# Reading a nanobody interface on an Acinetobacter HipA-domain protein

The target is a HipA N-terminal subdomain 1 domain-containing protein from Acinetobacter, or possibly one domain of it.

Target sequence: MSEQKYHWYLIGYTFNDKSNNGNTRNFSIQLPLETFLPPVSKSKLNELSIIGAEWIQKNDPATQPENLFAISICYLGEMTQSQFNA

Starting nanobody: EVQLVESGGGVVQPGRSLRLSCAASGFSFIVYAMHWVRQAPGKGLEWIGNINWLDSTYYNPSLKSLVTISRDDSTNTLYLQMNSLRAEDTAIYYCARTDIPAGPPGTFNPELVSWGKGTLVTVSS

A model of the two together, with the target as the first chain:
Amino acid sequence: MSEQKYHWYLIGYTFNDKSNNGNTRNFSIQLPLETFLPPVSKSKLNELSIIGAEWIQKNDPATQPENLFAISICYLGEMTQSQFNA
Amino acid sequence: EVQLVESGGGVVQPGRSLRLSCAASGFSFIVYAMHWVRQAPGKGLEWIGNINWLDSTYYNPSLKSLVTISRDDSTNTLYLQMNSLRAEDTAIYYCARTDIPAGPPGTFNPELVSWGKGTLVTVSS
Repeated sequence: MSEQKYHWYLIGYTFNDKSNNGNTRNFSIQLPLETFLPPVSKSKLNELSIIGAEWIQKNDPATQPENLFAISICYLGEMTQSQFNA
Repeated sequence: EVQLVESGGGVVQPGRSLRLSCAASGFSFIVYAMHWVRQAPGKGLEWIGNINWLDSTYYNPSLKSLVTISRDDSTNTLYLQMNSLRAEDTAIYYCARTDIPAGPPGTFNPELVSWGKGTLVTVSS
């Protein structure tokens, strides 16, 4: 049985870290989707920003992000998790 | 704190329909994939289906014609509509959240989800 393929995206984020003097910080996430990302309206862009907020809270809970939003959406291609990790 | 509370279970007659609800709180519901899973008495877990953050649904092929999963992001509520209920549908029904925001639901992994408490559905005459 073949491994599931995903459409992989790299979503870039910026925020100001209140826990670190308001300094600007950047990060990205690797986002696998079963389908292409649908057209990115303002509301969809806001959902992508919520995803970034949830991710940073889970992976670096000491941060106090302000003004967090998605700044880039890069399509990486269709591949399995194993292919992405290779 | 992630909380998932199922409701709508009870005793129903065969052939009837039933809608279960899962009230979610403590997280940003709109960006998480959600699952429904059931466990019949003395049996293992049976995955029913999921709905991702983009509202796409995927179902266990054996149940696809009998169930519909939906979500209402304005009320943070996940739903399971079940039709033409049979005695074999007697089970505890659970909702579950993927633990990674927007994470692909993929193959259901009970170790990588946050579980609800469950609601019992009994189908009997």

The site combines a helical face, running from target Lys44 to Lys58, with a strand and loop spanning target Leu31 to Pro38. The nanobody meets it with all three binding loops, CDR1, CDR2 and CDR3. Residues are numbered sequentially along each chain, without an antibody scheme.

Every structure and binding effect here is computed, and none is measured. Each design is compared with the parent sequence, the best one up to that point.

## CDR1 and the middle of CDR3

What does S28R/A102G, with a swap in each of these loops, do?

Prediction: It outperforms the start in silico. Binder Ser28 hydrogen-bonds to target Glu54, whereas Arg28 loses that bond and lies against target Ile50 and Glu54. Binder Ala102 rests on target Ile51, which Gly102 only grazes, and binder Pro105 loses contact with target Glu34. These contacts do not explain the gain. Both swaps enter the parent sequence.

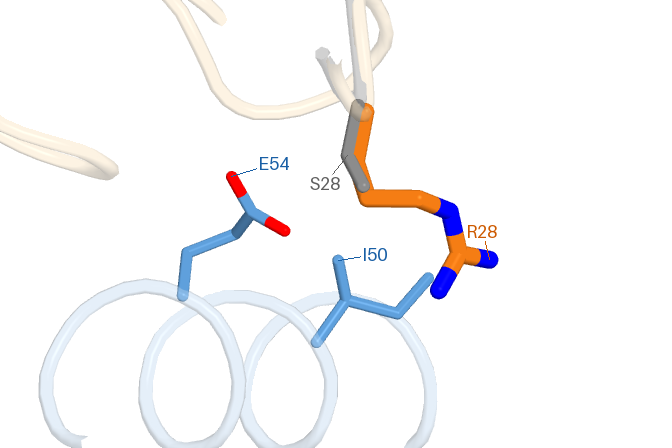
S28R beside target Ile50 and Glu54, with the old side chain gray, the new one orange and target residues blue. Throughout, dashed lines are the polar contacts of just the one model drawn; the text follows the consensus of the predictions, so the two can differ.

How does F27K/I30L fare in CDR1?

Prediction: It is expected to be a much weaker binder. In the parent, Phe27 brushes target Glu54 and Ile30 sits against target Glu47 and Ile50. The variant has no reliable placement, so the cause is uncertain, though the aromatic ring may support the loop's shape.

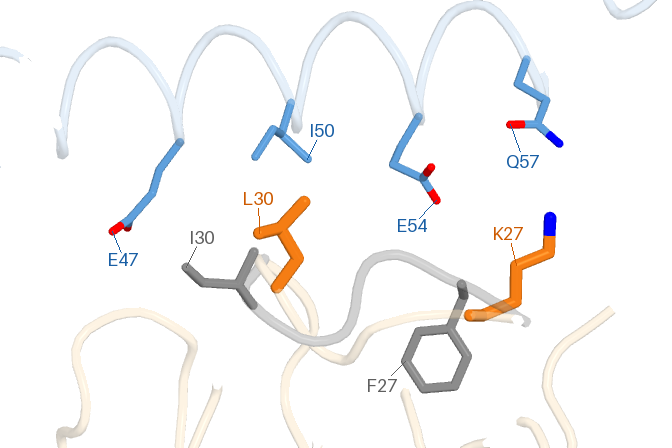
F27K/I30L laid onto the earlier pose, near target Glu47, Ile50, Glu54 and Gln57.

What about G102F/P104I in CDR3?

Prediction: Predicted affinity is far lower. Binder Gly102 skims target Leu31 to Leu33 and Ile51, while binder Pro104 rests against target Tyr6 and Pro32. No convincing complex forms after the swaps. Phenylalanine may lack room, or the loop may need proline's rigidity.

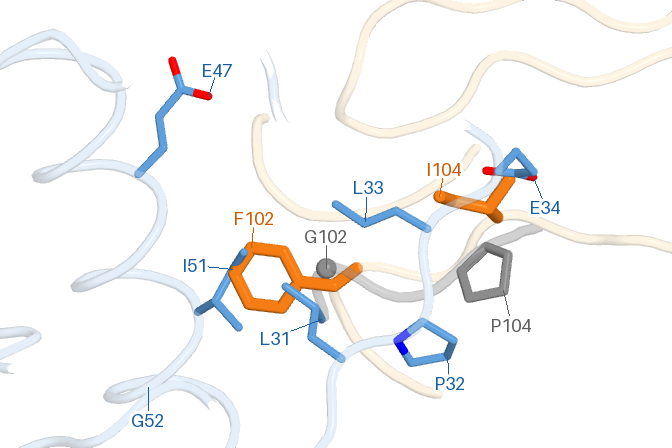
G102F/P104I laid onto the earlier pose, with target Leu31 to Glu34 and Ile51.

## The hydrophobic patch and the helical face

What follows from W53V/D99E, spanning CDR2 and CDR3?

Prediction: The design is predicted to bind far worse. Binder Trp53 bridges target Leu33, Leu37, Lys44 and Ile51, and binder Asp99 makes a backbone hydrogen bond with target Lys58. The variant cannot be placed with confidence. Valine probably cannot cover tryptophan's broad patch, but either swap could contribute.

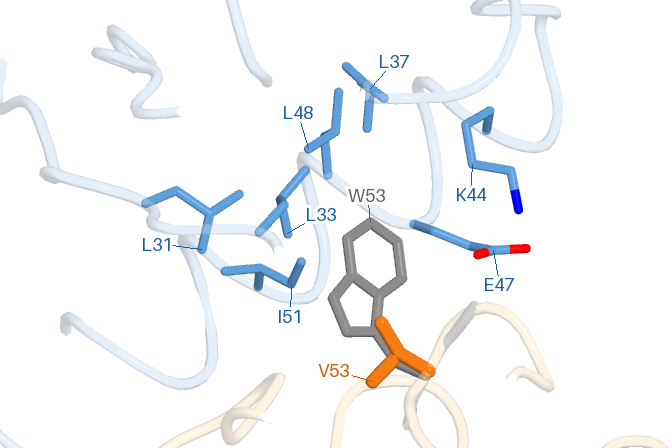
W53V laid onto the earlier pose, among target residues including Leu33, Leu37, Lys44 and Ile51.

How does CDR3 respond to D99Q/P104Y?

Prediction: This pair underperforms badly in silico. With no dependable pose, the parent's contacts with target Lys58, Tyr6 and Pro32 cannot be followed. Both swaps enlarge side chains and may disturb the loop's shape.

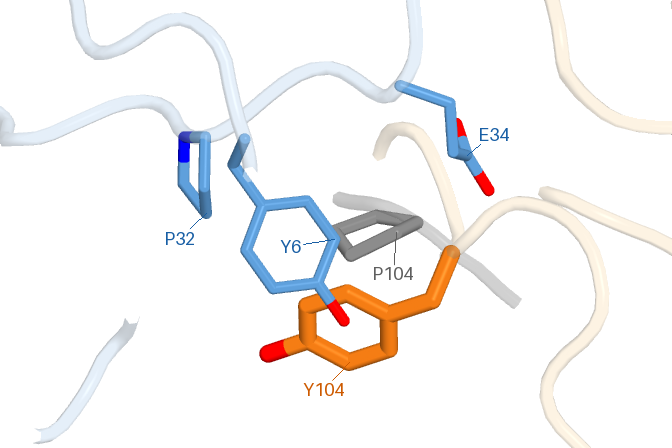
P104Y laid onto the earlier pose, beside target Tyr6, Pro32 and Glu34.

What happens with R28S/P101V, in CDR1 and CDR3?

Prediction: A much weaker binder is expected. Binder Pro101 nestles against target Ile51, Glu54 and Trp55, and the variant's binding mode is unresolved. Serine at binder position 28 was compatible with the starting complex, so losing the proline ring is the likelier problem.

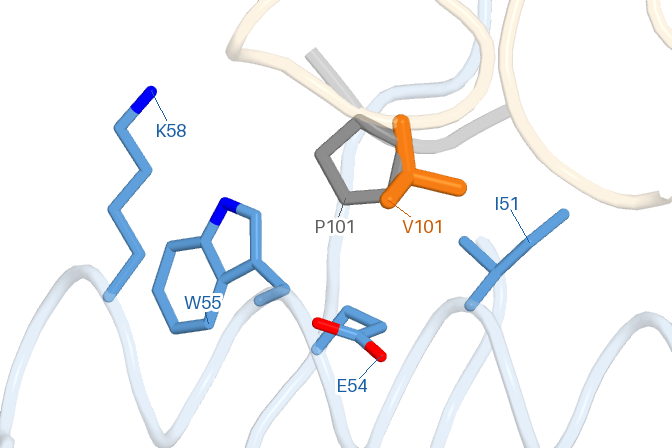
P101V with target Ile51, Glu54, Trp55 and Lys58.

Does I100D, alone in CDR3, change anything?

Prediction: Predicted affinity is higher. Binder Ile100 hardly reaches target Lys58, but Asp100 forms a salt bridge with it. Replacing an underused hydrophobic side chain with a complementary charge plausibly explains the gain. I100D joins the parent sequence.

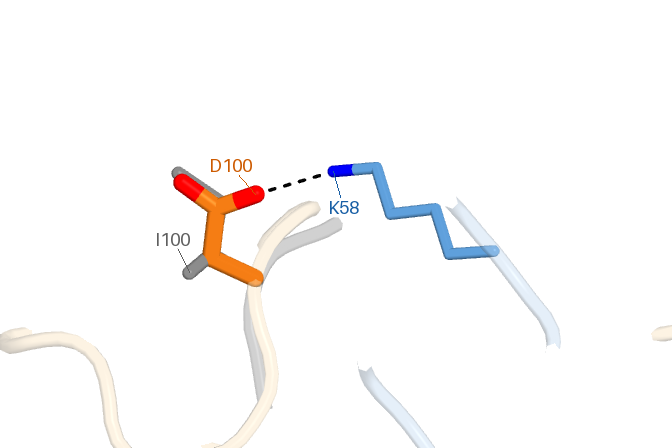
I100D next to target Lys58.

## CDR2, CDR3 and the target's strand and loop

How does L54I compare in CDR2?

Prediction: It is predicted to bind worse. Binder Leu54 touches target Leu33, Pro38 and Lys44, and Ile54 keeps only the first two. Binder Pro101 also loses target Trp55. Isoleucine is the same size as leucine but branches nearer the backbone, which suggests that shape matters here.

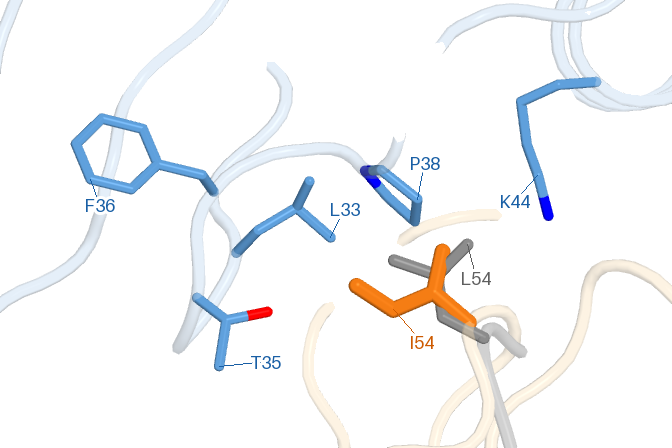
L54I with target Leu33, Thr35, Phe36, Pro38 and Lys44.

What comes of N52G/G106A, in CDR2 and CDR3?

Prediction: It underperforms by a wide margin in silico. In the parent, Asn52 hydrogen-bonds to target Glu34, while binder Gly106 has no consistent partner. The variant finds no trustworthy pose. Losing the amide or restricting the CDR3 backbone could each be responsible.

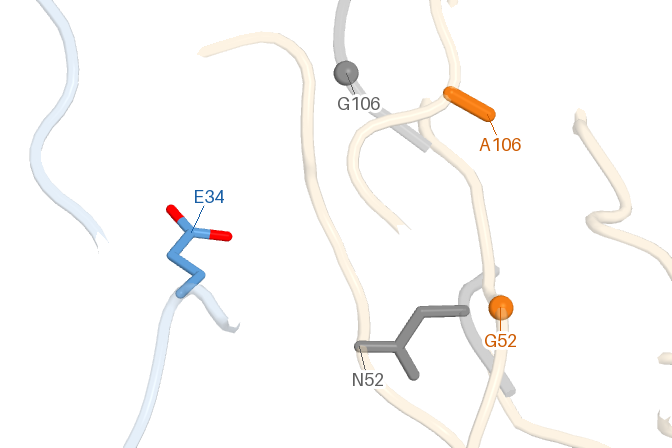
N52G/G106A near target Glu34.

And R28S/P105G, in CDR1 and CDR3?

Prediction: This design is expected to be a stronger binder. Binder Ser28 gives up arginine's contact with target Ile50 and regains the hydrogen bond to target Glu54. Binder Pro105, which in this parent leans on target Glu34, becomes a glycine that hydrogen-bonds to it through the backbone. Unlike proline, glycine has a backbone NH to offer a carboxylate. Neither swap is isolated, and both are carried forward.

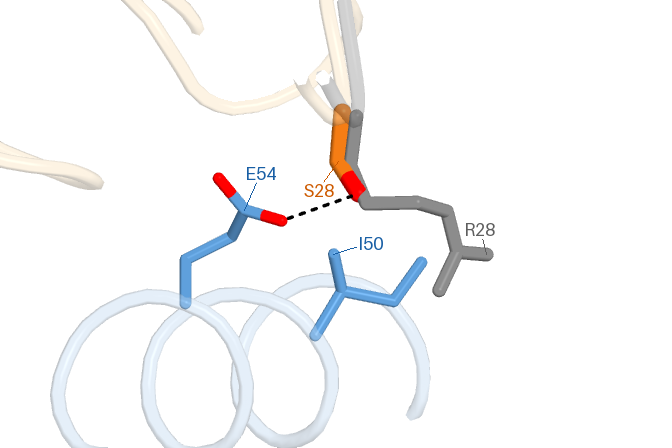
R28S beside target Ile50 and Glu54.

What does G105N do at that same CDR3 position?

Prediction: Predicted affinity drops sharply. Binder Asn105 keeps the backbone bond to target Glu34 and adds packing against it. However, binder Asn52 and Pro104 lose their contacts with that glutamate, and binder Trp53 loses target Lys44. The added side chain seems to unsettle its neighbours.

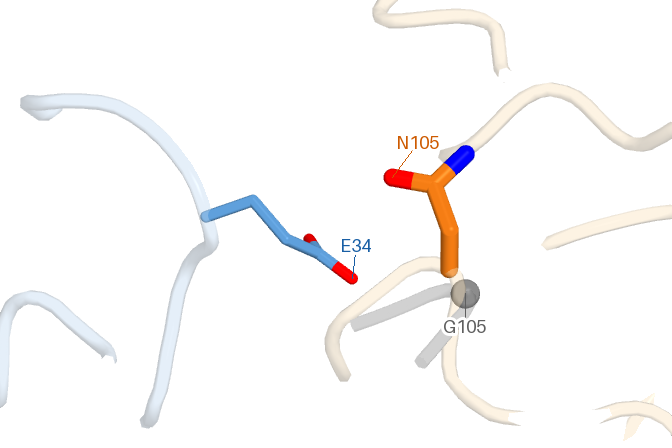
G105N next to target Glu34.

Where does N52R/P104L, across CDR2 and CDR3, land?

Prediction: It is predicted to bind much worse. Binder Arg52 replaces asparagine's hydrogen bond to target Glu34 with a salt bridge and bonds to the backbone of target Pro32. Binder Leu104 leaves proline's partners for target Leu31 and Trp55. Other contacts appear too, but binder Asp100 loses its salt bridge and binder Trp53 loses target Lys44. The new contacts apparently do not repay the rearrangement.

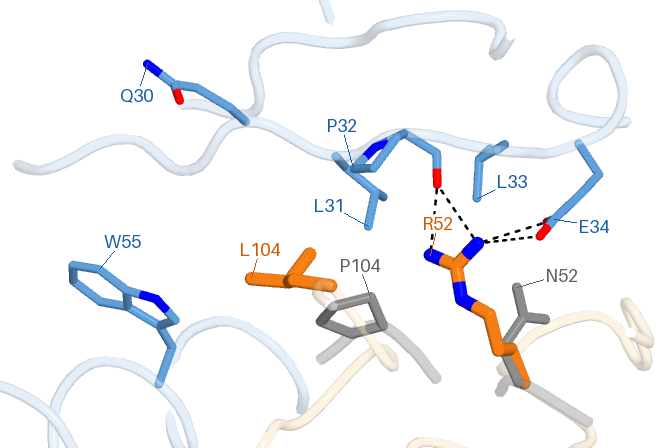
N52R/P104L with the old binder laid onto the new pose, near target Gln30 to Glu34 and Trp55.

How does G102I/G105Y perform in CDR3?

Prediction: It falls far short of the parent in silico. Binder Ile102 presses on target Leu31 and Ile51, which glycine only skimmed. Binder Tyr105 loses the backbone bond to target Glu34 and scarcely meets target Tyr6. Binder Asn52 also loses its hydrogen bond, and binder Trp53 parts from target Leu33, suggesting that the added bulk displaces CDR2.

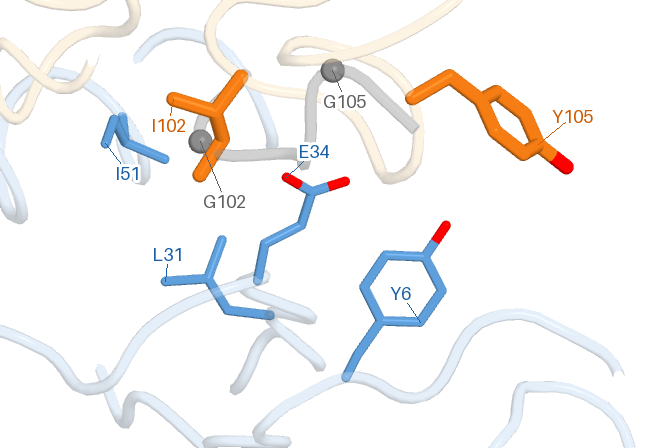
G102I/G105Y with target Tyr6, Leu31, Glu34 and Ile51.

What is the effect of L54S/G105H, in CDR2 and CDR3?

Prediction: Binding is expected to be far weaker. No credible pose emerges to explain why. Serine is probably too small and polar to replace leucine against target Leu33 and Pro38, while histidine may crowd the backbone's approach to target Glu34.

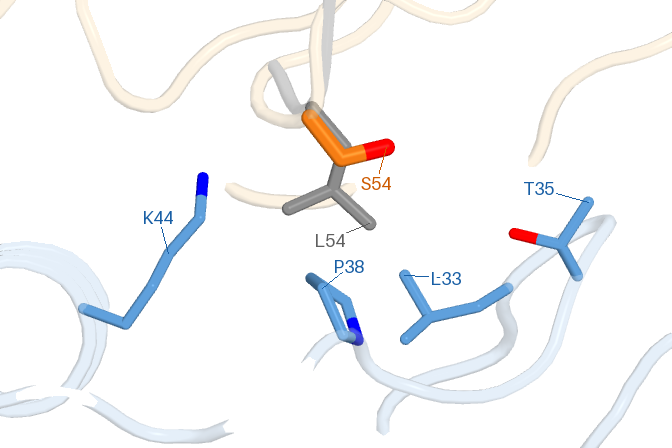
L54S with target Leu33, Thr35, Pro38 and Lys44.

What about N52H alone in CDR2?

Prediction: Predicted affinity is much lower. Binder Asn52 hydrogen-bonds to target Glu34, and with histidine the complex becomes uncertain. Histidine can also donate hydrogen bonds, so asparagine's size and geometry probably matter.

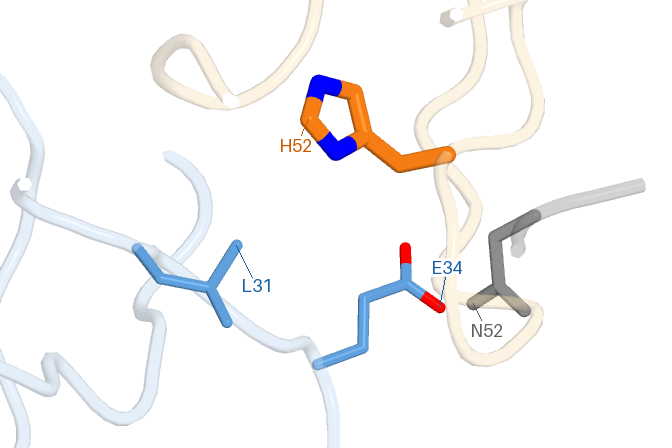
N52H beside target Leu31 and Glu34.

How does G103M fare in CDR3?

Prediction: It underperforms heavily in silico. Binder Gly103 lightly touches target Leu31 and Pro32. Met103 makes firmer contact with that proline, but binder Trp53 loses target Lys44. These modest changes hardly explain so large a drop, and the loop may need glycine's backbone freedom.

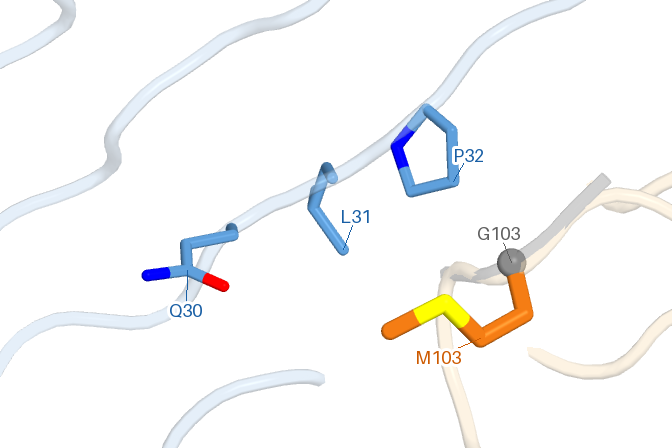
G103M near target Gln30, Leu31 and Pro32.

What does D99E/G102V do within CDR3?

Prediction: The pair is predicted to bind far worse. Binder Glu99 loses aspartate's backbone bond to target Lys58, while binder Val102 settles against target Leu31 and Ile51. Target Glu34 gains a hydrogen bond from binder Tyr58 but loses the one from binder Asn52, and binder Ser28 and Pro101 lose some packing on the helix. Either larger side chain could be shifting the fit.

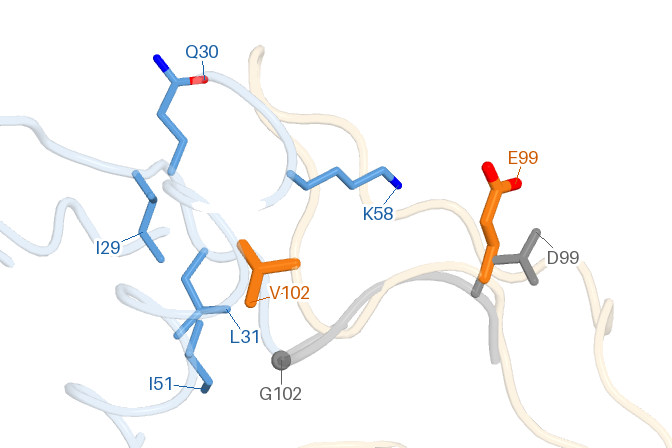
D99E/G102V with the old binder laid onto the new pose, near target Leu31, Ile51 and Lys58.

## The whole interface

The best design is the one produced by R28S/P105G. It differs from the start by I100D/A102G/P105G and is predicted to bind far better, with a confidently modelled interface.

Final nanobody: EVQLVESGGGVVQPGRSLRLSCAASGFSFIVYAMHWVRQAPGKGLEWIGNINWLDSTYYNPSLKSLVTISRDDSTNTLYLQMNSLRAEDTAIYYCARTDDPGGPGGTFNPELVSWGKGTLVTVSS

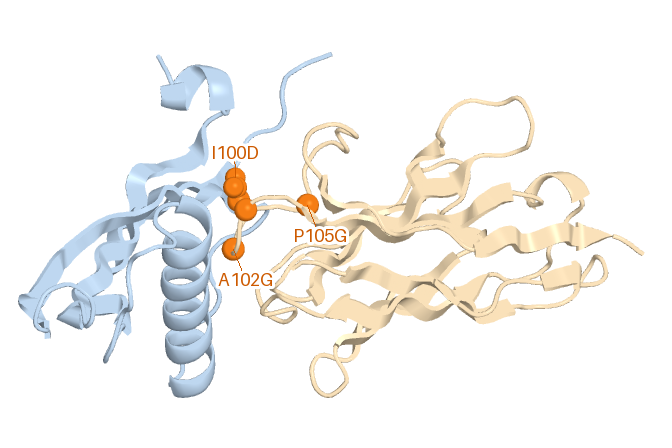
The final complex, with the target pale blue, the binder pale orange and side chains that differ from the start as orange spheres.

The predictions favor a hydrophobic centre with polar anchors around it. Binder Trp53 and Leu54 cover the patch around target Leu33 and Lys44, with leucine preferred over isoleucine at binder position 54. Binder Ile30, Val31 and Pro101 lie along the helix, and binder Pro104 meets target Tyr6 and Pro32.

Target Glu54 takes hydrogen bonds from binder Ser28 and Tyr32. Target Lys58 favors an acidic partner, binder Asp100, alongside its backbone bond with binder Asp99. Target Glu34 pairs with the small amide of binder Asn52 and the backbone of binder Gly105 and Gly106.

The predictions also favor glycine at binder positions 103 and 105, and probably at 102, where every swap came paired with another. They argue against adding bulk there, replacing binder Asn52 or, on paired evidence, removing binder Trp53, Pro101 or Pro104. On this surface, an extra local contact often comes at the cost of others across the interface.